# Shaping a minibinder against an IS200-like transposase domain

The target was a transposase IS200-like domain-containing protein from the Bacteroidota/Chlorobiota group.

Target sequence: MPHSYNKIWIHAIWATKARIPLVHQNIEQNVYQFISNQLREQGCPVRIINGMPDHIHCLFLLNPQKSIAEVIKQIKGSSSHFINQNNLIPEKFAWQTGYAAYSVSESGIEKVFQYIKCQKMHHRKKSFQEEYDAFIKLYGLNEH

Starting binder sequence: MKKETFKDDKYIYKIKQEGNIVTARLYDKDGENPIGVMKFELYKDENGKPTDEYKQIDVLMPDSDIDEDEYDKLAKKALKSMKKFIAQ

Here is the predicted structure of the unmutated complex.
């Protein structure tokens, strides 16, 4: 029972293979809705999903019985299969291997929600590479 | 400040505990190339002492040439090593 009384909100980010911009506005809602349903089926209520053609941001409540890695692998695998089986994209679609996911404090949820909601506006001036580099720096991949 | 290194035939898992935060850093077999980091928070007992109950709070698995299934296996092995570490 200790896992169930500490809410863990997760802000997760991952990209299309080689960051090729493939998830365009004509299909993005189909992809987002599918991912949302997959998260809910894993017991992970979803607050918001948004993104750009080359990457996705997701804010969800982690099922205390599952690891972050478990959840992300399932939704990346099932959504790439969904995209390919339904020919939503003319090319063979794949996500880039890898992701970032971090816990969000209760006081930070609204700020993260607004950030995700406004993704198209944020990326008018800033590339995904700049955003991704900031997350890599924050979590210090090469620290001792 | 407790730490321990685990390894298998492909990867090295360097685990470090600072207070109630446990960080697992993942490397290739030679220890030269970082692959990812996982962070966990240990629940504290009534005296404020860390227990062996935990929640995972952060994951960074950057872009790599490792396929998705291999990343999943790597993450599971890292978690197993972390569980061994906190149980000792």

Nothing here was measured; every structure and outcome is a computed prediction.

## The binder's sheet and helix

The first step was Asp58Gly + Asp72Val. Asp58, on the binder's fifth strand, lay against target Tyr102 and Tyr139 and hydrogen-bonded to the backbone of Ser103. Asp72, on the binder's helix, touched target Lys73. For this variant, binding was expected to be far stronger than the starting design's, and it became the incumbent.

Gly58 only grazed the target, while Val72 met target Ala69, Glu70 and Lys73. Among other shifts, binder Lys39 gained a hydrogen bond to the backbone of target Tyr139. Shedding two carboxylates may have made the surface cheaper to bury, though neither swap can be credited alone.

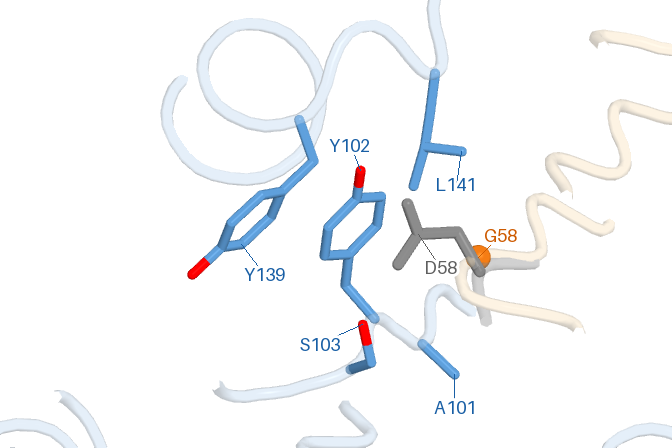
Asp58Gly near target Tyr102, Ser103 and Tyr139, with the old side chain in gray, the new residue in orange and target residues in blue. Dashes in these pictures mark polar contacts in a single prediction; some don't hold up in repeat predictions, and the text doesn't count them.

Lys39Gln changed that fourth-strand lysine, which also leaned on target Leu141. When it was modeled, the complex was destabilized. Glutamine kept the Leu141 contact but lost the bond to Tyr139, suggesting that lysine's reach and charged tip suited that backbone better.

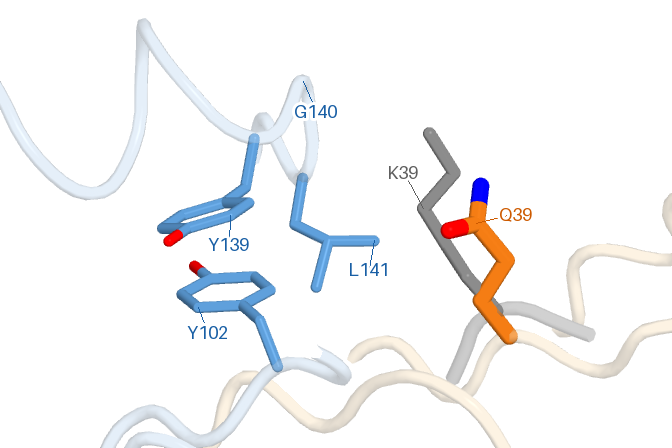
Lys39Gln beside target Tyr139, Gly140 and Leu141.

Lys55Arg replaced a fifth-strand residue resting on target Ile8. Predicted binding was essentially unaffected, so the lysine stayed. Arginine touched the same isoleucine, which either side chain's long stem could probably cover.

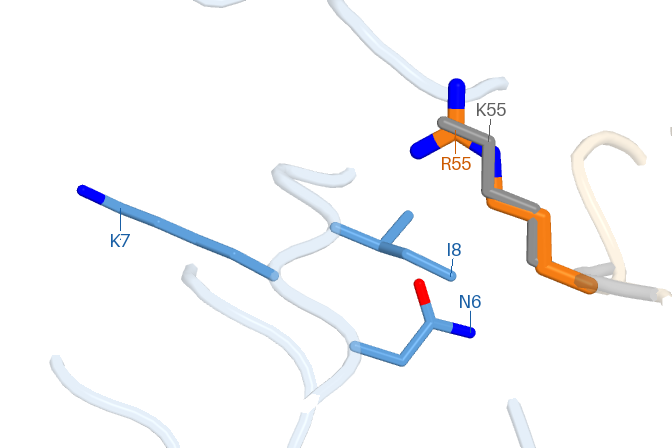
Lys55Arg with target Asn6, Lys7 and Ile8.

## The paired strands and their surroundings

Met61Lys altered a binder residue that touched target Gly98 and Tyr99 and paired with the latter backbone to backbone. The computed call was better, making this the new incumbent. Lys61 preserved the pairing and added a hydrogen bond to the backbone of target Thr97. Binder Asp63 and Ser64 also gained bonds to that target loop, which may have outweighed a lost salt bridge between binder Glu68 and target Lys76.

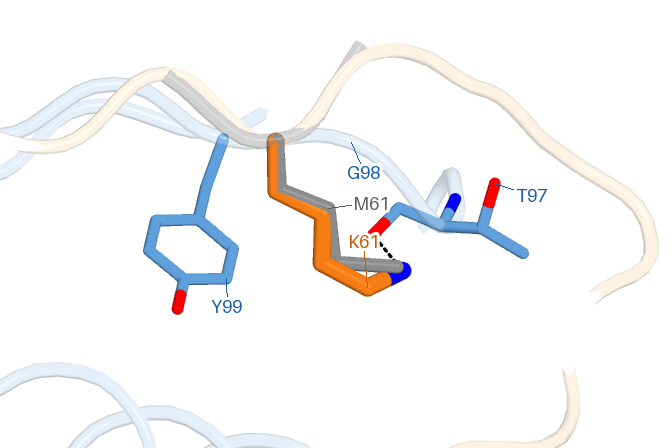
Met61Lys alongside target Thr97, Gly98 and Tyr99.

Lys55Arg came up again in this new background, where the lysine still rested on target Ile8. Set against the incumbent, the variant was indistinguishable in predicted binding. Arginine now reached target Tyr5 as well, but the extra contact apparently added little, and the swap was dropped.

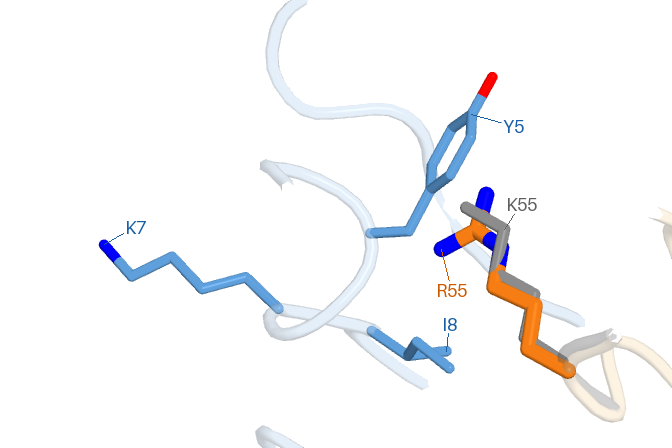
Lys55Arg with target Tyr5, Lys7 and Ile8.

Next was Leu60Lys + Ala75Tyr. Leu60, on the fifth strand, nestled against target Ile136, Leu141 and Glu143, while Ala75 on the helix just brushed target Ala69. The pair was predicted to underperform the incumbent.

Lys60 formed a salt bridge with target Glu143, and Tyr75 reached target Ser67 and Ala69. However, binder Lys55, Ile57 and Val59 each lost a packing contact. A charge among hydrophobic neighbors or the added bulk on the helix could have disturbed the strand's fit.

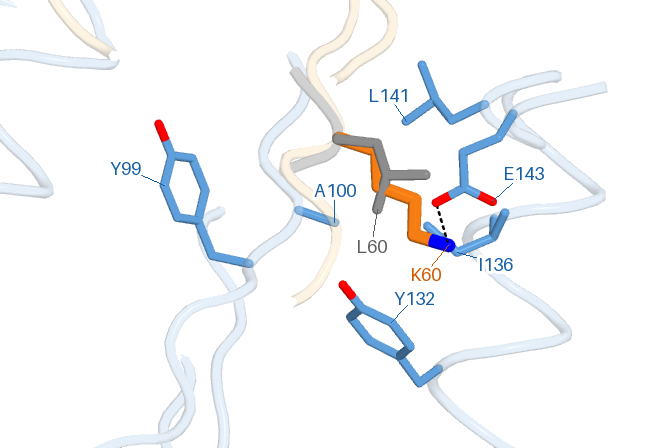
Leu60Lys among target Tyr132, Ile136, Leu141 and Glu143.

Leu60His changed the same leucine, still against Ile136, Leu141 and Glu143 of the target. For this variant, binding was expected to be on par with the incumbent's, and leucine stayed. Histidine kept those contacts and hydrogen-bonded to target Tyr132 and the backbone of Leu141. The new bonds may only have repaid the cost of burying a polar ring.

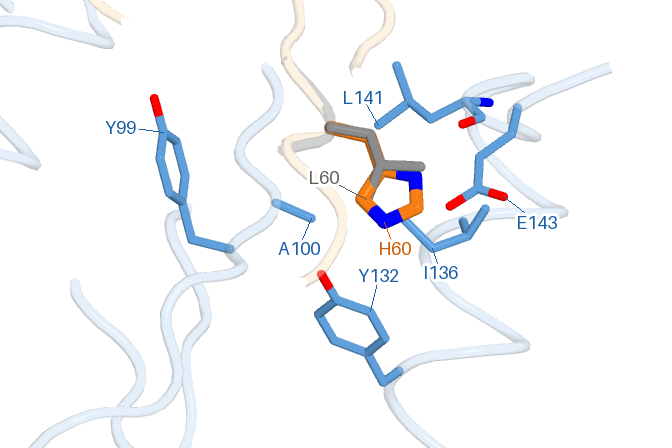
Leu60His among target Tyr132, Ile136, Leu141 and Glu143.

Pro62Leu swapped a proline just past the fifth strand that touched target Glu143. When it was modeled, the complex was stabilized, and the variant took over as incumbent. Leu62 merely skimmed target Thr97 and Gly98, and binder Leu60 lost its contact with Glu143, so the contacts did not explain the gain. Perhaps the binder's loop settled more comfortably without proline's rigid ring.

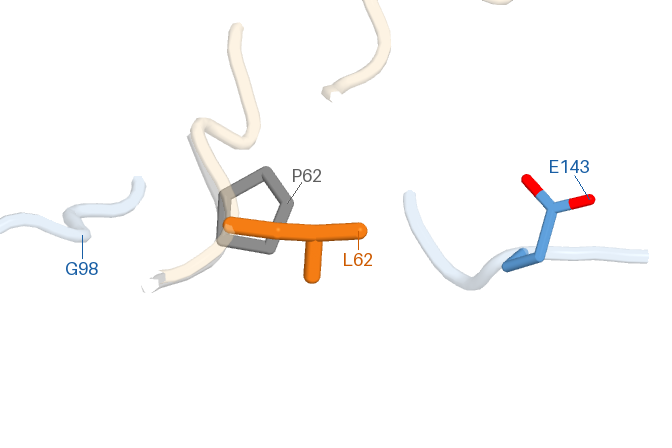
Pro62Leu with target Gly98 and Glu143.

Tyr54Arg changed a fifth-strand residue with no lasting hold on the target. Predicted binding suffered. Arginine made no steady contact either, and two hydrogen bonds gained elsewhere left the decline unexplained. The tyrosine may have supported the binder's own fold.

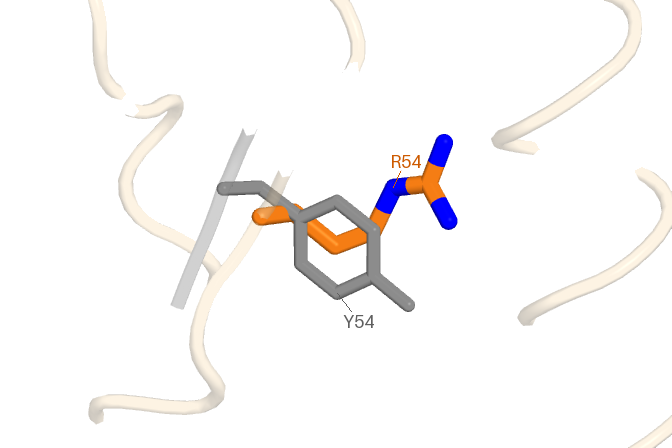
Tyr54Arg, with no target residue near enough to draw.

Leu60Pro returned to the leucine that now lay against target Ile136 and Leu141. The computed call was far worse, and no reliable bound arrangement emerged. Proline lacks a backbone amide hydrogen and fits poorly within strands, so it probably distorted the stretch that paired with the target.

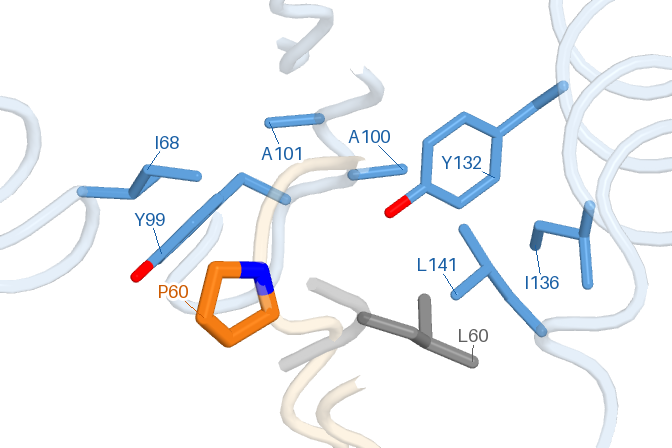
Leu60Pro laid onto the earlier design's pose, near target Ala100, Ile136 and Leu141.

## The fourth strand and the binder's loops

Lys39Ile replaced the lysine that touched target Leu141 and bonded to the backbone of Tyr139. Set against the incumbent, the variant's predicted binding was far inferior. Like glutamine, isoleucine kept the packing and lost the hydrogen bond. Being short, branched and entirely nonpolar may have made it an even poorer neighbor for the target's backbone oxygens.

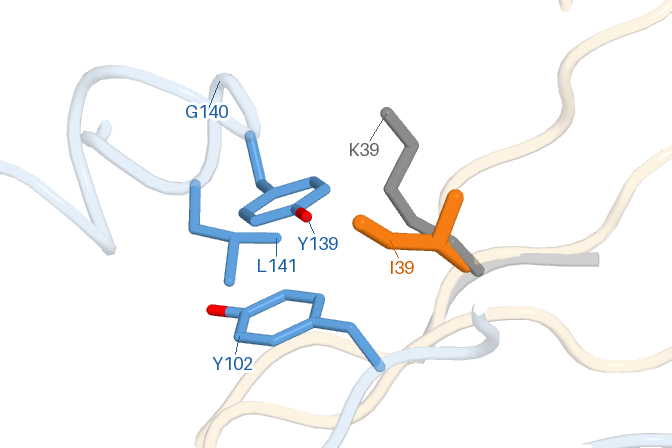
Lys39Ile beside target Tyr139, Gly140 and Leu141.

Pro34Asn altered a binder loop residue lying against target Glu143. It was predicted to roughly match the incumbent and was not kept. Asparagine held the same contact, joined by binder Arg25, suggesting that proline's ring was not essential here.

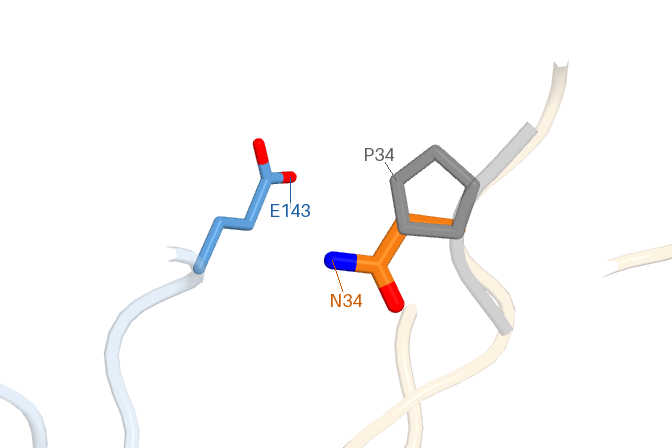
Pro34Asn next to target Glu143.

Glu53Asp + Lys55Arg changed a loop glutamate with no stable target contact and the lysine on target Ile8. Binding was expected to be level with the incumbent's, and neither swap was carried forward. Asp53 found no steady partner and Arg55 stayed on Ile8. Both swaps conserved charge, so the target presumably saw much the same surface.

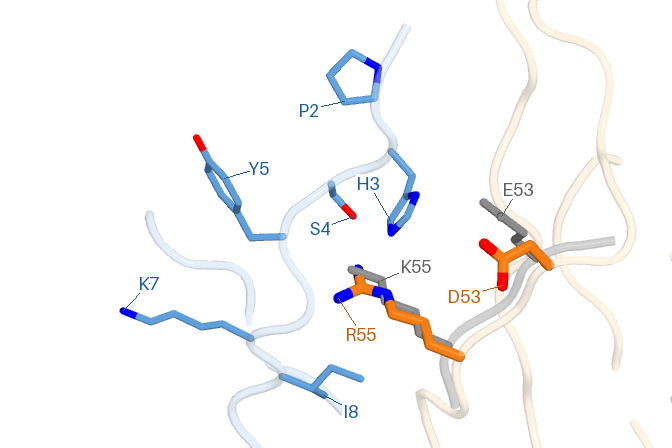
Glu53Asp + Lys55Arg near target His3, Tyr5 and Ile8.

Lys39Tyr + Asp63Ser changed two hydrogen-bonding residues. Lys39 engaged target Tyr139 and Leu141, while Asp63, in a binder loop, bonded to target Gln96 and the backbone of Gly98. When the pair was modeled, the complex was severely destabilized, and the binder could not be placed with confidence. The earlier swaps made the loss of Lys39 a plausible cause, though Asp63Ser may have contributed.

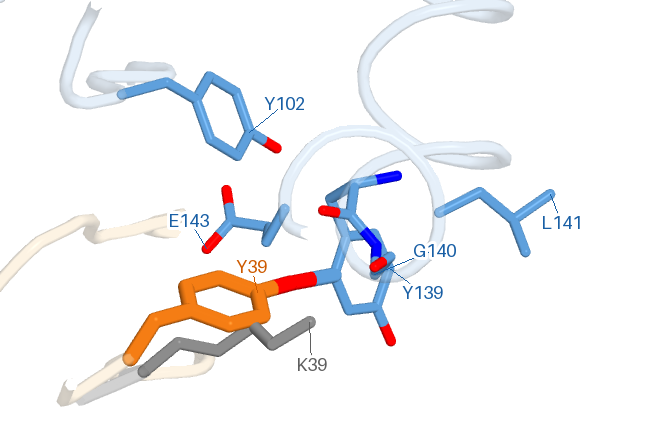
Lys39Tyr with target Tyr102, Tyr139 and Leu141.

## Valines on the binder's sheet

Val37Trp enlarged a fourth-strand residue that sat against target Leu141. Here, predicted binding suffered. Despite its size, tryptophan hardly met Leu141. Binder Lys39 shifted its hydrogen bond from target Tyr139 to Gly140, while binder Arg25 and Pro34 lost their contacts with target Asn142 and Glu143. The large ring may have displaced the target's tail.

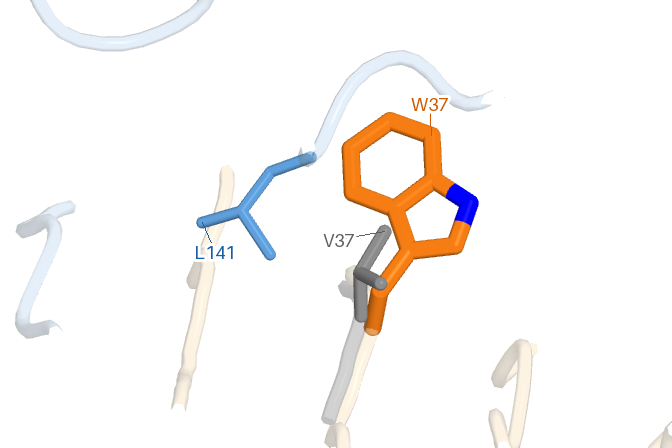
Val37Trp next to target Leu141.

Val59Lys changed a fifth-strand residue that fitted against target Ile68 and Tyr99 and paired its backbone with Ala101. The computed call was far worse, with no trustworthy docking from which to read new contacts. A long, charged side chain probably could not be accommodated in that hydrophobic spot.

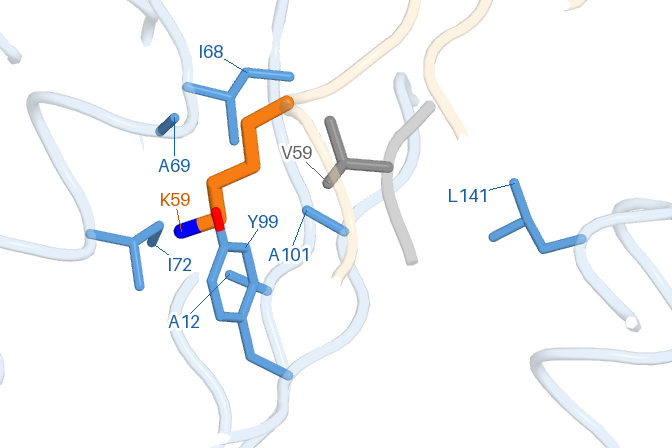
Val59Lys laid onto the earlier design's pose, among target Ile68, Tyr99 and Ala101.

## The whole interface

The best design carried Asp58Gly + Met61Lys + Pro62Leu + Asp72Val. It was predicted to bind far better than the starting design, with a confidently modeled interface.

Final binder sequence: MKKETFKDDKYIYKIKQEGNIVTARLYDKDGENPIGVMKFELYKDENGKPTDEYKQIGVLKLDSDIDEDEYVKLAKKALKSMKKFIAQ

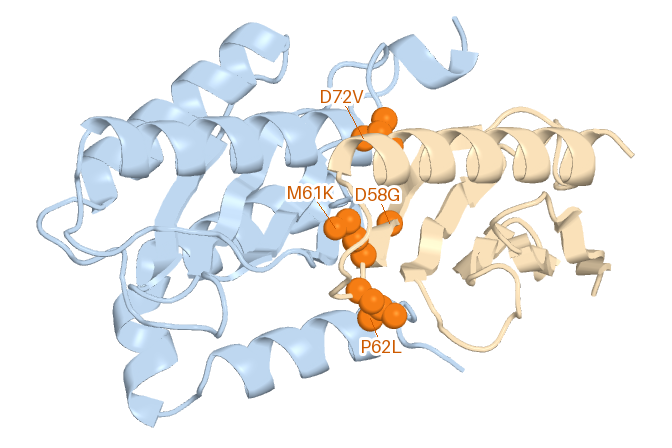
The final complex, with the target in pale blue, the binder in pale orange and side chains that differ from the start as orange spheres.

The predictions favored a binder strand paired with the target's, joining binder positions 57, 59 and 61 to target Ser103, Ala101 and Tyr99. Along it, they favored a compact hydrophobic valine at 59, leucine or histidine at 60, and a lysine at 61 that could reach the backbone of target Thr97. Leucine was preferred to proline at binder position 62. Glycine at 58 and valine at 72 beat two aspartates, though they were tested only together.

Facing the target's tail, the predictions favored binder Lys39 bonded to the backbone of target Tyr139, with the small Val37 against target Leu141. Binder positions 34, 53 and 55 tolerated the swaps tried, without benefit. The changes to avoid were replacing Lys39, putting lysine at 59, proline at 60, tryptophan at 37 or arginine at 54, and combining Lys60 with Tyr75.